# Editing a minibinder against adenosylcobinamide-phosphate guanylyltransferase

The target is adenosylcobinamide-phosphate guanylyltransferase from Clostridia.

Target sequence: MEVYIGGRAQGKLEYVRAKYPEKERIVSGGNAGIEACLEADVIDHFHLFIRRFGDDREAARQAVEQILEKNPGVIIVCDEIGCGIVPMERAEREYRELVGRIMCGVVSRAERVERLVCGLAQQLKPAGEETV

Starting minibinder, 93 residues: SDLPTDEEVLRSLRMVERPVEEKYAARPKLPPEMLLKAILLHLEDARDYKRAVLRSGEFSDEVKRGLDDLLRVIERRARQTREYMRELRRRNQ

Co-folded model of the target and the binder:
């Protein structure tokens, strides 16, 4: 599976759609259930999928593990929510930590990781390659 | 929920300010409308945060100055992006 990360409105989904036009089953983690995620070509807003588990961290981890095991070809598009000003609310700090920990595990298992900044893609994994 | 400390806020401000300068300094491939949307989302977030800091009364003048500095950087980028969009529209008319 592959991971595309970056801030809000950095062109992540547009980049993935241009790179893989044949991958038409695109779902949003903000509203897609686990069943839709298991069959998707692309899961956009993956951080919002994690958010829906609230403080049930183990359920979030188990759901993500199920996706990676049962949909090993999936493309994951995720916001880098850990790069902002420290949240005023404790619950938001805890959510940011949870996403960070889950995504470290996801990235370690990915075959390709790219980061988008203002529509420019940087390959992070495999390291040391510039694909422009 | 408890508030972050002055040190936590100051540390995060330093990590945000540098990427904002670097991120928006290059000529991006994004449509200018999407670039402006991204900048305005950051601006709204920073303004909301400053209001919360001021409302709480719990943070130092150093935190308040750091937020003002960040806002100045983001506001400058928003102005530059709007000017670029106006220039593109003039060339396309």
């Amino acid at each position: 599976m592959e991971v595309y990360i970056g801030g809000r409105a950095q062109g992540k989904l547009e980049y993935v759609r241009a790179k893989y036009p044949e991958k038409e089953r695109i779902v949003s983690g903000g509203n897609a259930g686990i069943e839709a995620c298991l069959e998707a070509d692309v899961i956009d807003h993956f951080h919002l999928f994690i958010r829906r588990f609230g403080d049930d961290r183990e359920a979030a981890r188990q759901a993500v593990e199920q996706i990676l095991e049962k949909n090993p070809g999936v493309i994951i598009v995720c916001d880098e929510i850990g790069c902002g000003i420290v949240p005023m609310e404790r619950a938001e700090r805890e959510y940011r930590e949870l996403v960070g920990r889950i995504m470290c595990g996801v990235v370690s298992r990915a075959e390709r990781v790219e980061r988008l900044v203002c529509g420019l893609a940087q390959q992070l994994k495999p390291a040391g390659e510039e694909t422009v | 929920s408890d508030l972050p400390t002055d040190e936590e806020v100051l540390r995060s401000l330093r990590m945000v300010e540098r990427p904002v300068e670097e991120k928006y300094a290059a000529r991006p491939k994004l449509p200018p409308e999407m670039l402006l949307k991204a900048i305005l989302l950051h601006l709204e977030d920073a303004r909301d945060y400053k209001r919360a800091v001021l409302r709480s009364g719990e943070f130092s003048d150093e935190v308040k100055r750091g937020l003002d500095d960040l806002l100045r950087v983001i506001e400058r980028r928003a102005r530059q992006t709007r000017e670029y969009m106006r220039e593109l529209r003039r060339r396309n008319q």

All structures and binding outcomes here are computed predictions, not measurements.

Trial 1 changes the binder's valine 16 to phenylalanine and valine 53 to lysine. With these edits, predicted affinity falls far below that of the start, which remains the running best. Val16, in the first helix, rests against the target's Gly84 and Ile85, while Val53, in the second, grazes the target's Met88. The variant has no reliable pose. A ring may crowd the first site, or a charge may suit the second poorly.

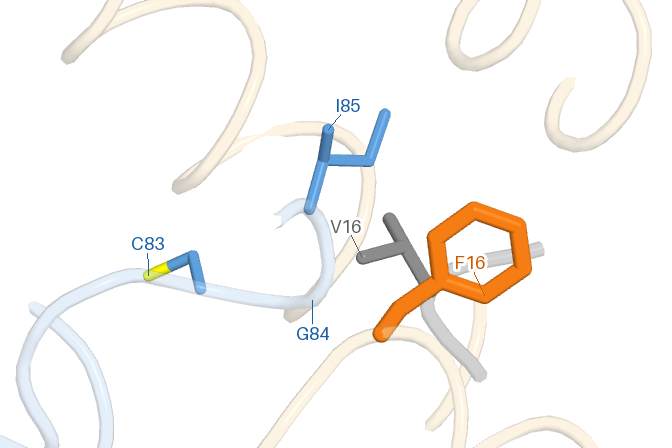
Valine 16 to phenylalanine, with the old side chain gray, the new one orange, and target Cys83, Gly84 and Ile85 blue. Each close-up shows one of several predicted models, with close polar atoms joined by dashes; the description keeps to bonds found in a majority of the models.

In trial 2, changing valine 9 to phenylalanine and histidine 42 to tyrosine seems to do little to predicted binding, and neither edit is kept. Val9, in the first helix, touches the target's Val86, and the larger ring reaches Ile85 too. Position 42 makes no lasting contact either way. Elsewhere, the binder's Met34 gains packing but Lys29 loses its backbone hydrogen bond to target Cys118, so gains and losses may cancel.

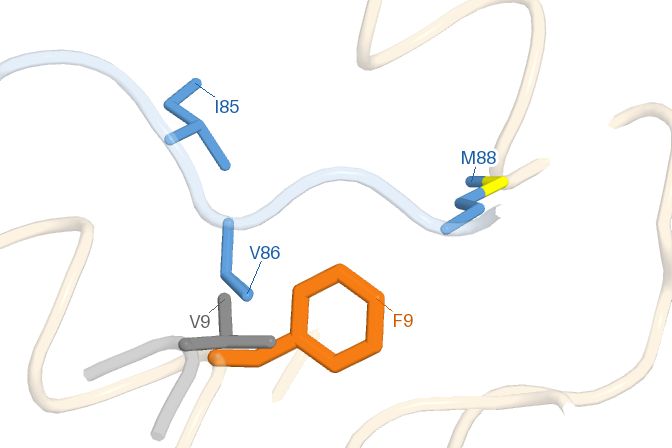
Valine 9 to phenylalanine, beside target Ile85, Val86 and Met88.

Trial 3 takes valine 16 to isoleucine and lysine 23 to isoleucine, both in the first helix. In silico, this should lower affinity, so the start stays. Position 16 keeps the target's Ile85 but loses Gly84, and position 23 keeps Cys118 but loses Val117. The pose shifts, and the binder's Val9, Ser12 and Leu13 each give up packing against target Ile85 or Val86. A new salt bridge from binder Glu22 to target Arg115 apparently cannot compensate.

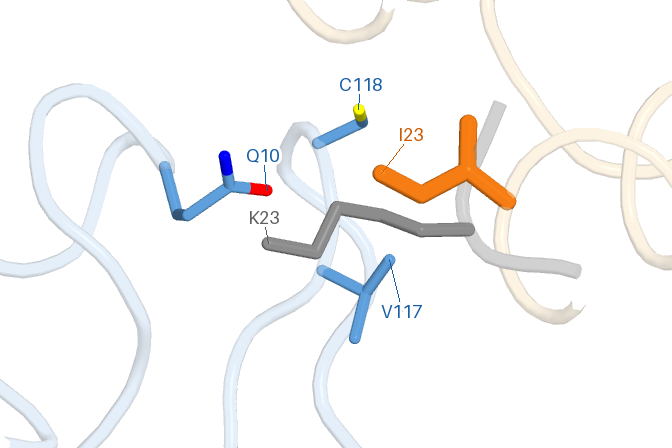
Lysine 23 to isoleucine, beside target Gln10, Val117 and Cys118.

Trial 4 changes tyrosine 49 to isoleucine and phenylalanine 59 to tryptophan. The prediction: strongly affinity-reducing. From the binder's second helix, Tyr49 lies against the target's Ile85 and Met88 and hydrogen bonds to the backbone of Val86. Phe59, in a binder loop, also meets Met88. Isoleucine cannot make that bond and tryptophan needs more room, but with no dependable pose, either could be responsible. Both are dropped.

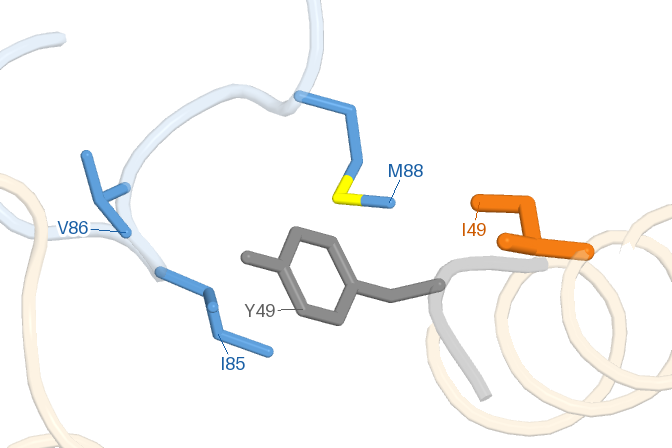
Tyrosine 49 to isoleucine, with target Ile85, Val86 and Met88.

Trial 5 changes leucine 30 to alanine and alanine 38 to valine. With this pair, affinity is expected to increase, and the variant becomes the running best. The loop residue Leu30 lies against the target's Gln10, Cys118 and Gly119, whereas alanine only brushes Cys118 and Leu120. In the second helix, Val38 keeps the contact with target Ala9 and adds Cys118, which the binder's Met34 and Leu35 now reach too. Trimming the loop may let the helix close around that cysteine, even though binder Lys29 loses its backbone hydrogen bond. Neither edit can be credited alone.

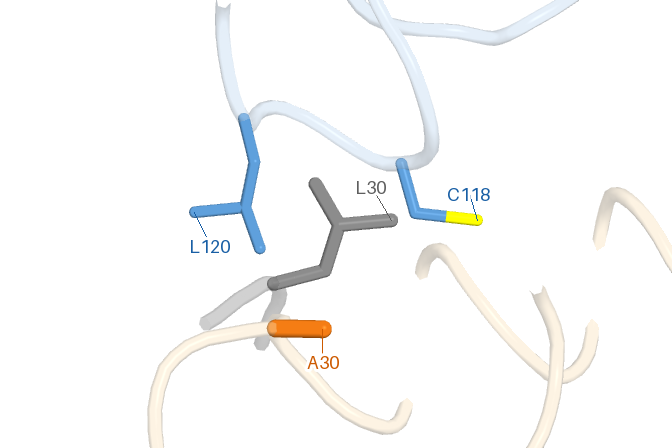
Leucine 30 to alanine, near target Cys118 and Leu120.

In trial 6, changing methionine 15 to proline and lysine 23 to alanine seems to help predicted binding, and both join the running best. Position 15 only skims the target's Cys83 before and after. Lys23 leans on the target's Val117, which alanine hardly reaches. Elsewhere, binder Glu22 forms a salt bridge with target Arg115 and binder Ala30 settles against Cys118 and Leu120, while binder Tyr24 lets go of Gln10, Val117 and Cys118. Proline can bend a helix, so the pair may reseat the first helix, but the edited residues' own contacts do not explain the gain.

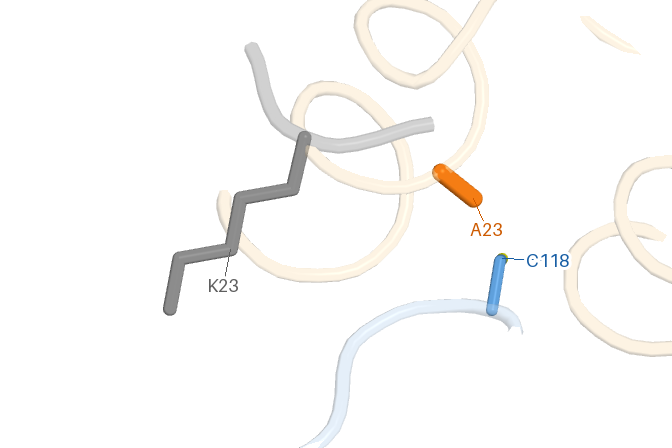
Lysine 23 to alanine, near target Cys118.

Trial 7 takes alanine 23 to arginine and valine 38 to alanine. In silico, this should lower affinity sharply, and the pair is discarded. Ala23 sits just at the edge of the target's Val117 and Cys118, while Val38 nestles against its Ala9, Gln10 and Cys118. No convincing pose emerges. A long, charged arginine may fit poorly here, and alanine at 38 offers less nonpolar surface, but this trial cannot separate the two.

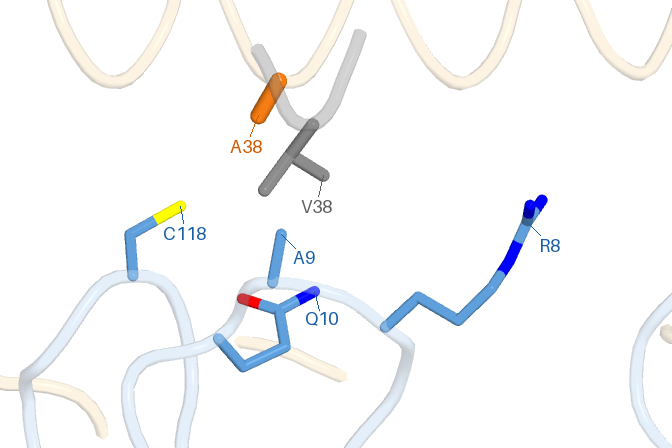
Valine 38 to alanine, with target Arg8, Ala9, Gln10 and Cys118.

Trial 8 changes valine 38 to asparagine and valine 53 to leucine. The computed verdict: affinity-reducing, so neither stays. Asn38 holds on to the target's Cys118 but loses Ala9 and Gln10, while position 53 meets the target's Met88 with either side chain. A polar amide may be a poor match for the close packing at 38, though the larger leucine could also contribute.

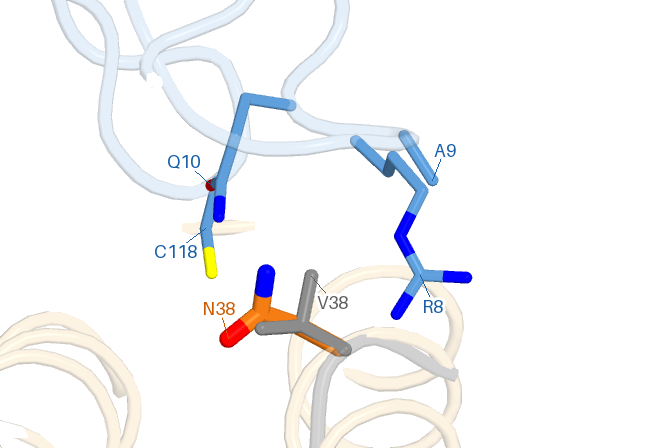
Valine 38 to asparagine, with target Arg8, Ala9, Gln10 and Cys118.

Trial 9 changes leucine 13 to alanine and tyrosine 49 to phenylalanine. With these edits, affinity is expected to drop steeply, and the running best stands. Both original residues press on the target's Ile85, from the first and second helices, and the variant cannot be placed reliably. Alanine removes most of a hydrophobic side chain, while phenylalanine lacks the hydroxyl that bonds to the backbone of target Val86.

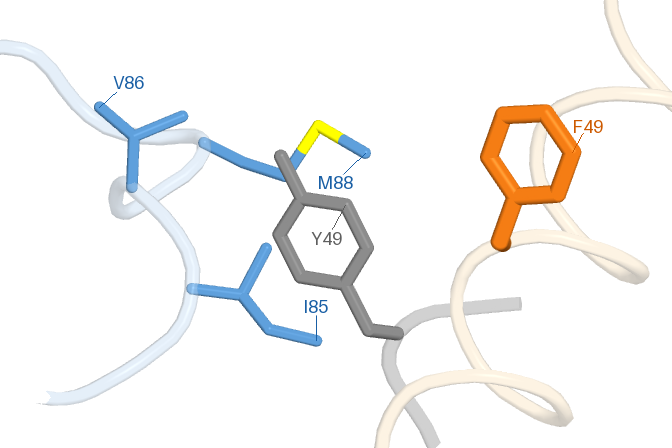
Tyrosine 49 to phenylalanine, with target Ile85, Val86 and Met88.

In trial 10, changing leucine 13 to valine and tyrosine 49 to phenylalanine seems to hurt predicted binding badly, and neither is kept. Valine offers the target's Ile85 more surface than alanine does, yet there is still no trustworthy pose. The missing tyrosine hydroxyl is a natural suspect, but both trials also shorten Leu13, whose reach may matter as much.

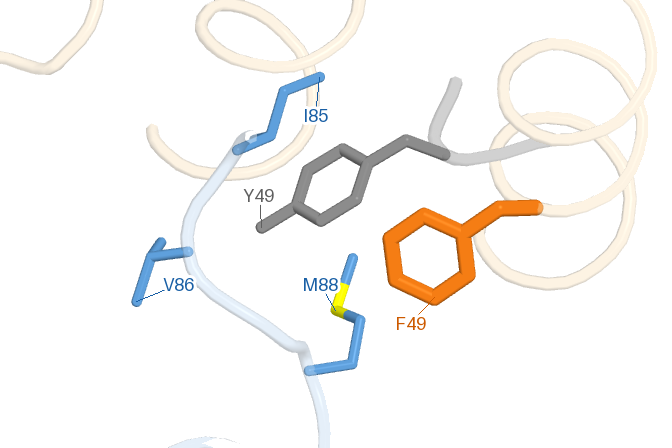
Tyrosine 49 to phenylalanine, beside target Ile85, Val86 and Met88.

Trial 11 takes proline 4 to alanine and arginine 18 to tyrosine. In silico, this should lower affinity, so both are left behind. In the binder's opening loop, Pro4 covers the target's Val86 and Met88. Alanine loses Val86 but adds a backbone hydrogen bond with Met88. In the first helix, Tyr18 removes a positive charge near the target's Arg115 and touches Gly84. These look like useful gains, but binder Val16 comes away from Gly84 and Ile85, and the lost packing may outweigh them.

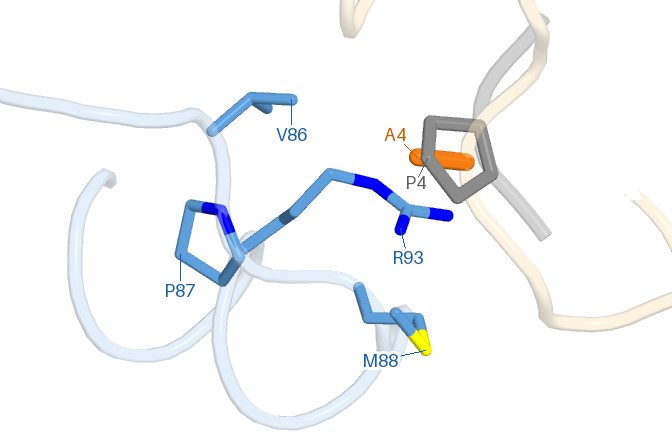
Proline 4 to alanine, with target Val86, Pro87, Met88 and Arg93.

Trial 12 changes lysine 29 to glutamate and glutamate 58 to asparagine, both in loops. The prediction: roughly affinity-neutral, leaving the running best unchanged. Position 29 rests on the target's Leu120 with either charge, which suggests that the charged tip matters little to this contact. Position 58 has no persistent contact before or after.

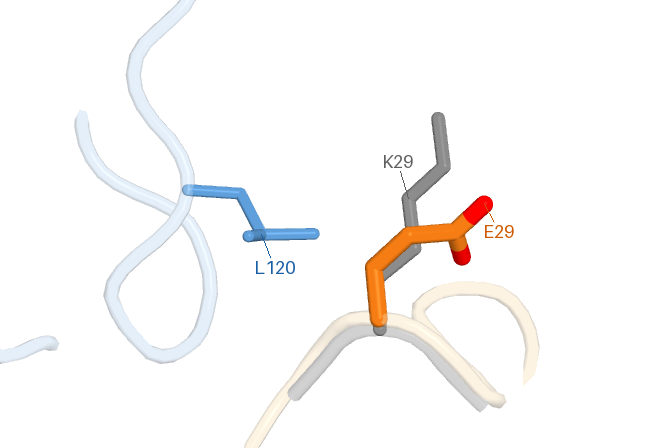
Lysine 29 to glutamate, beside target Leu120.

Trial 13 changes serine 12 to threonine and glutamate 22 to proline. With this pair, modelled affinity falls a long way, and the edits are dropped. Ser12 tucks against the target's Ile85 and Val86 and hydrogen bonds to the Val86 backbone, while Glu22 pairs with the target's Arg115. The variant has no settled pose. Threonine's extra methyl may crowd a tight site, and proline both removes the charge and may distort the first helix.

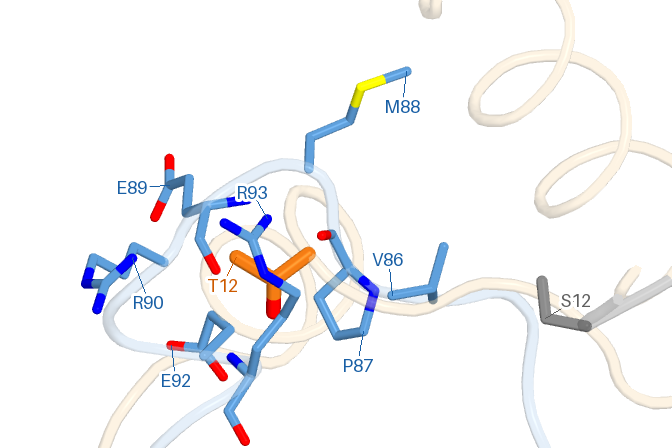
Serine 12 to threonine, with target residues including Val86, Pro87 and Met88.

In trial 14, changing serine 12 to glutamate and leucine 70 to tyrosine seems to hurt predicted binding, so the running best holds. Glu12 keeps the bond to the target's Val86 backbone and adds a salt bridge with Arg96, but loses Ile85. Position 70, in the third helix, touches Ile85 either way. Binder Ala30 also loses target Leu120, and binder Leu35 loses Cys118. An added salt bridge, which must compete with water, may not repay that packing.

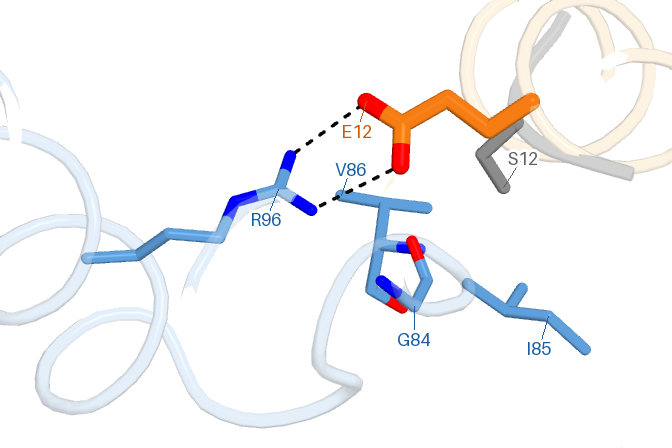
Serine 12 to glutamate, with target Gly84, Ile85, Val86 and Arg96.

Trial 15 takes alanine 23 to valine and alanine 26 to threonine. In silico, this should greatly lower affinity, and neither goes forward. Both alanines sit late in the first helix, in glancing contact with the target around Cys118. The variant yields no credible pose, and such light contacts say little about why. Both replacements branch close to the backbone, which generally suits a helix less well than alanine does.

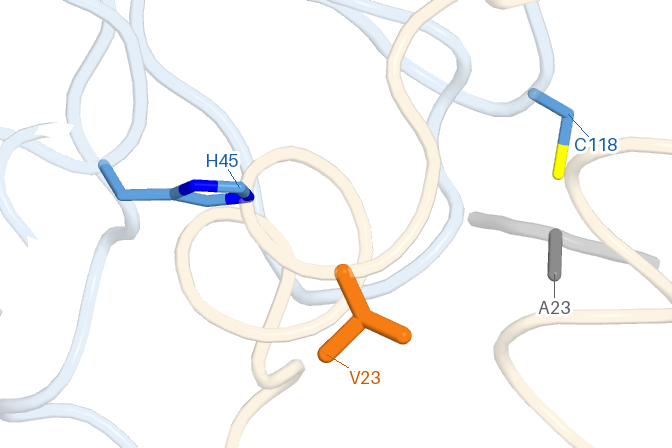
Alanine 23 to valine, with target His45 and Cys118.

Trial 16 changes serine 12 to valine and alanine 26 to methionine. The computed verdict: strongly affinity-reducing, so both are set aside. Val12 still lies against the target's Ile85 and Val86 but cannot make serine's hydrogen bond. Met26 gains packing against the target's Val117 and Leu120, while binder Ala30 loses Cys118 and Leu120 and binder Leu13 loses Ile85. The cost may come from leaving a backbone group unpartnered, from methionine displacing the neighboring loop, or both.

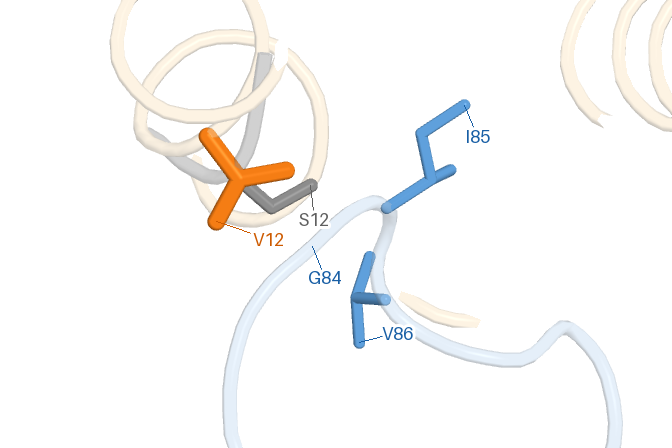
Serine 12 to valine, with target Gly84, Ile85 and Val86.

Trial 17 changes tyrosine 49 to glutamate and phenylalanine 59 to aspartate. With these edits, affinity is expected to decrease sharply, and the running best is retained. Both aromatic rings normally lie against the target's Met88, with Tyr49 also covering Ile85. No reliable pose remains, plausibly because carboxylates are costly to bury against such nonpolar side chains.

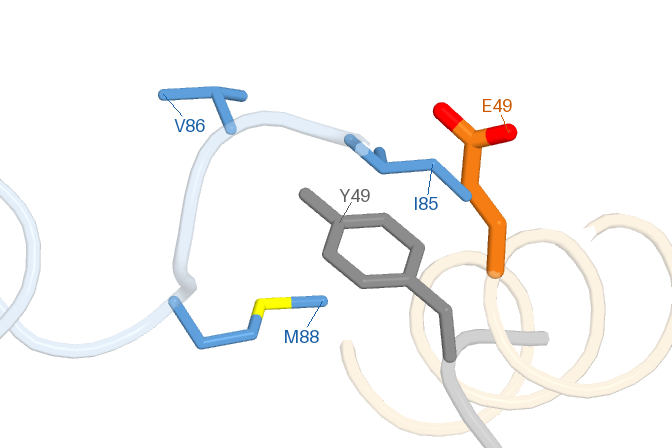
Tyrosine 49 to glutamate, with target Ile85, Val86 and Met88.

In trial 18, changing arginine 18 to tryptophan and lysine 37 to arginine seems to weaken predicted binding, and neither is adopted. Arg18 sits near the like charge of the target's Arg115, whereas tryptophan lies against that residue. Position 37, in the second helix, touches the target's Ala9 in both forms. These contacts do not explain the decline.

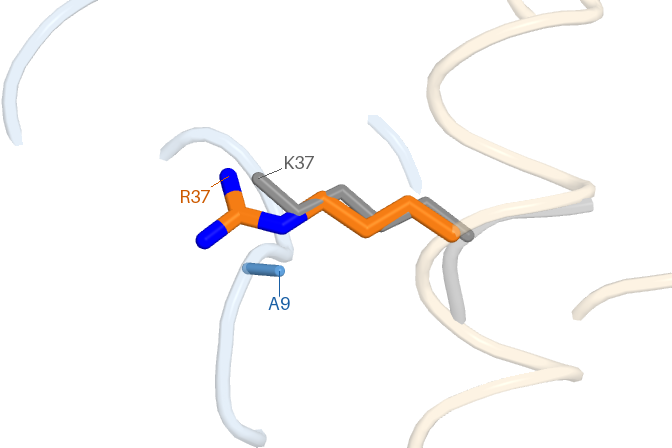
Lysine 37 to arginine, beside target Ala9.

Trial 19 takes leucine 35 to alanine and valine 38 to alanine. In silico, this should leave affinity about the same, and the pair is not kept. Ala35 only grazes the target's Cys118, and Ala38 trades valine's packing for faint contact with the target's Arg8 and Gln10. New contacts from binder Ala26 to Cys118 and binder Met34 to Gln10 may compensate. Since Ala38 is tolerated here, Arg23 becomes the likelier cause of the loss in trial 7.

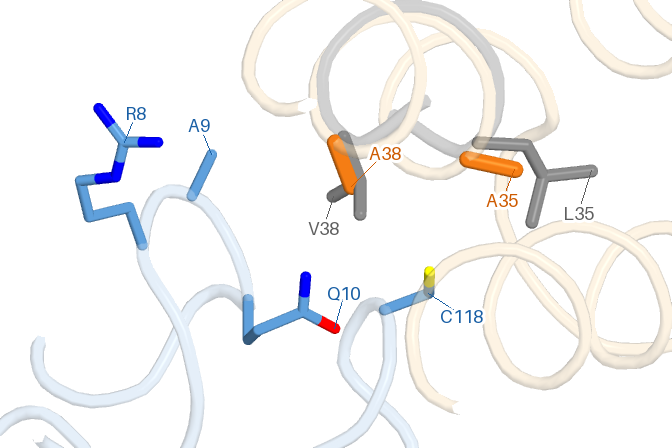
Valine 38 to alanine and leucine 35 to alanine, with target Arg8, Ala9, Gln10 and Cys118.

The overall best is the design from trial 6, carrying methionine 15 to proline, lysine 23 to alanine, leucine 30 to alanine and alanine 38 to valine. It is predicted to bind far better than the start, and its interface is modelled with confidence.

Final sequence: SDLPTDEEVLRSLRPVERPVEEAYAARPKAPPEMLLKVILLHLEDARDYKRAVLRSGEFSDEVKRGLDDLLRVIERRARQTREYMRELRRRNQ

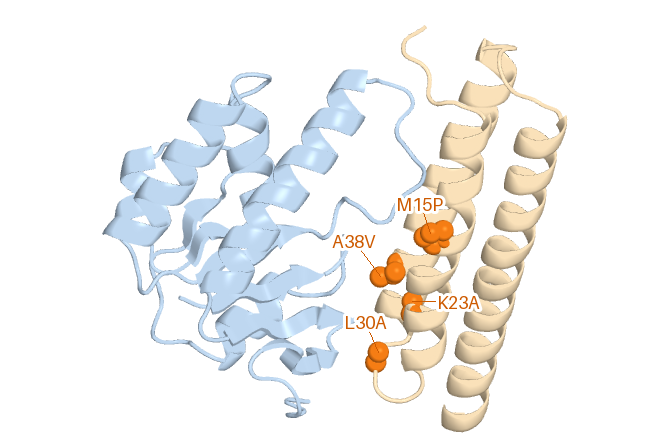
The whole final complex, with the target pale blue, the binder pale orange and the side chains that differ from the start as orange spheres.

Above all, the predictions favor close hydrophobic cover for the target's Ile85, Val86 and Met88, supplied by binder residues including Pro4, Val9, Leu13, Val16, Tyr49 and Phe59. Within that patch they favor a small serine at 12 and a tyrosine at 49, each offering a hydroxyl to the Val86 backbone. Every variant that replaces either fares worse, though always alongside a second edit.

Around the target's Ala9, Cys118 and Leu120, the predictions favor alanines at binder positions 23, 26 and 30 and a compact nonpolar residue at 38. Binder Glu22 and Asp45 supply acidic partners for target Arg115 and Arg8, while positions 29, 42 and 58 appear tolerant. The changes to avoid, on this paired evidence, are charges in place of the rings at 49 and 59, larger residues at 16, 23 or 26, shorter ones at 13, aromatics at 18, and any new contact that comes at the expense of packing on the target's Ile85 and Val86.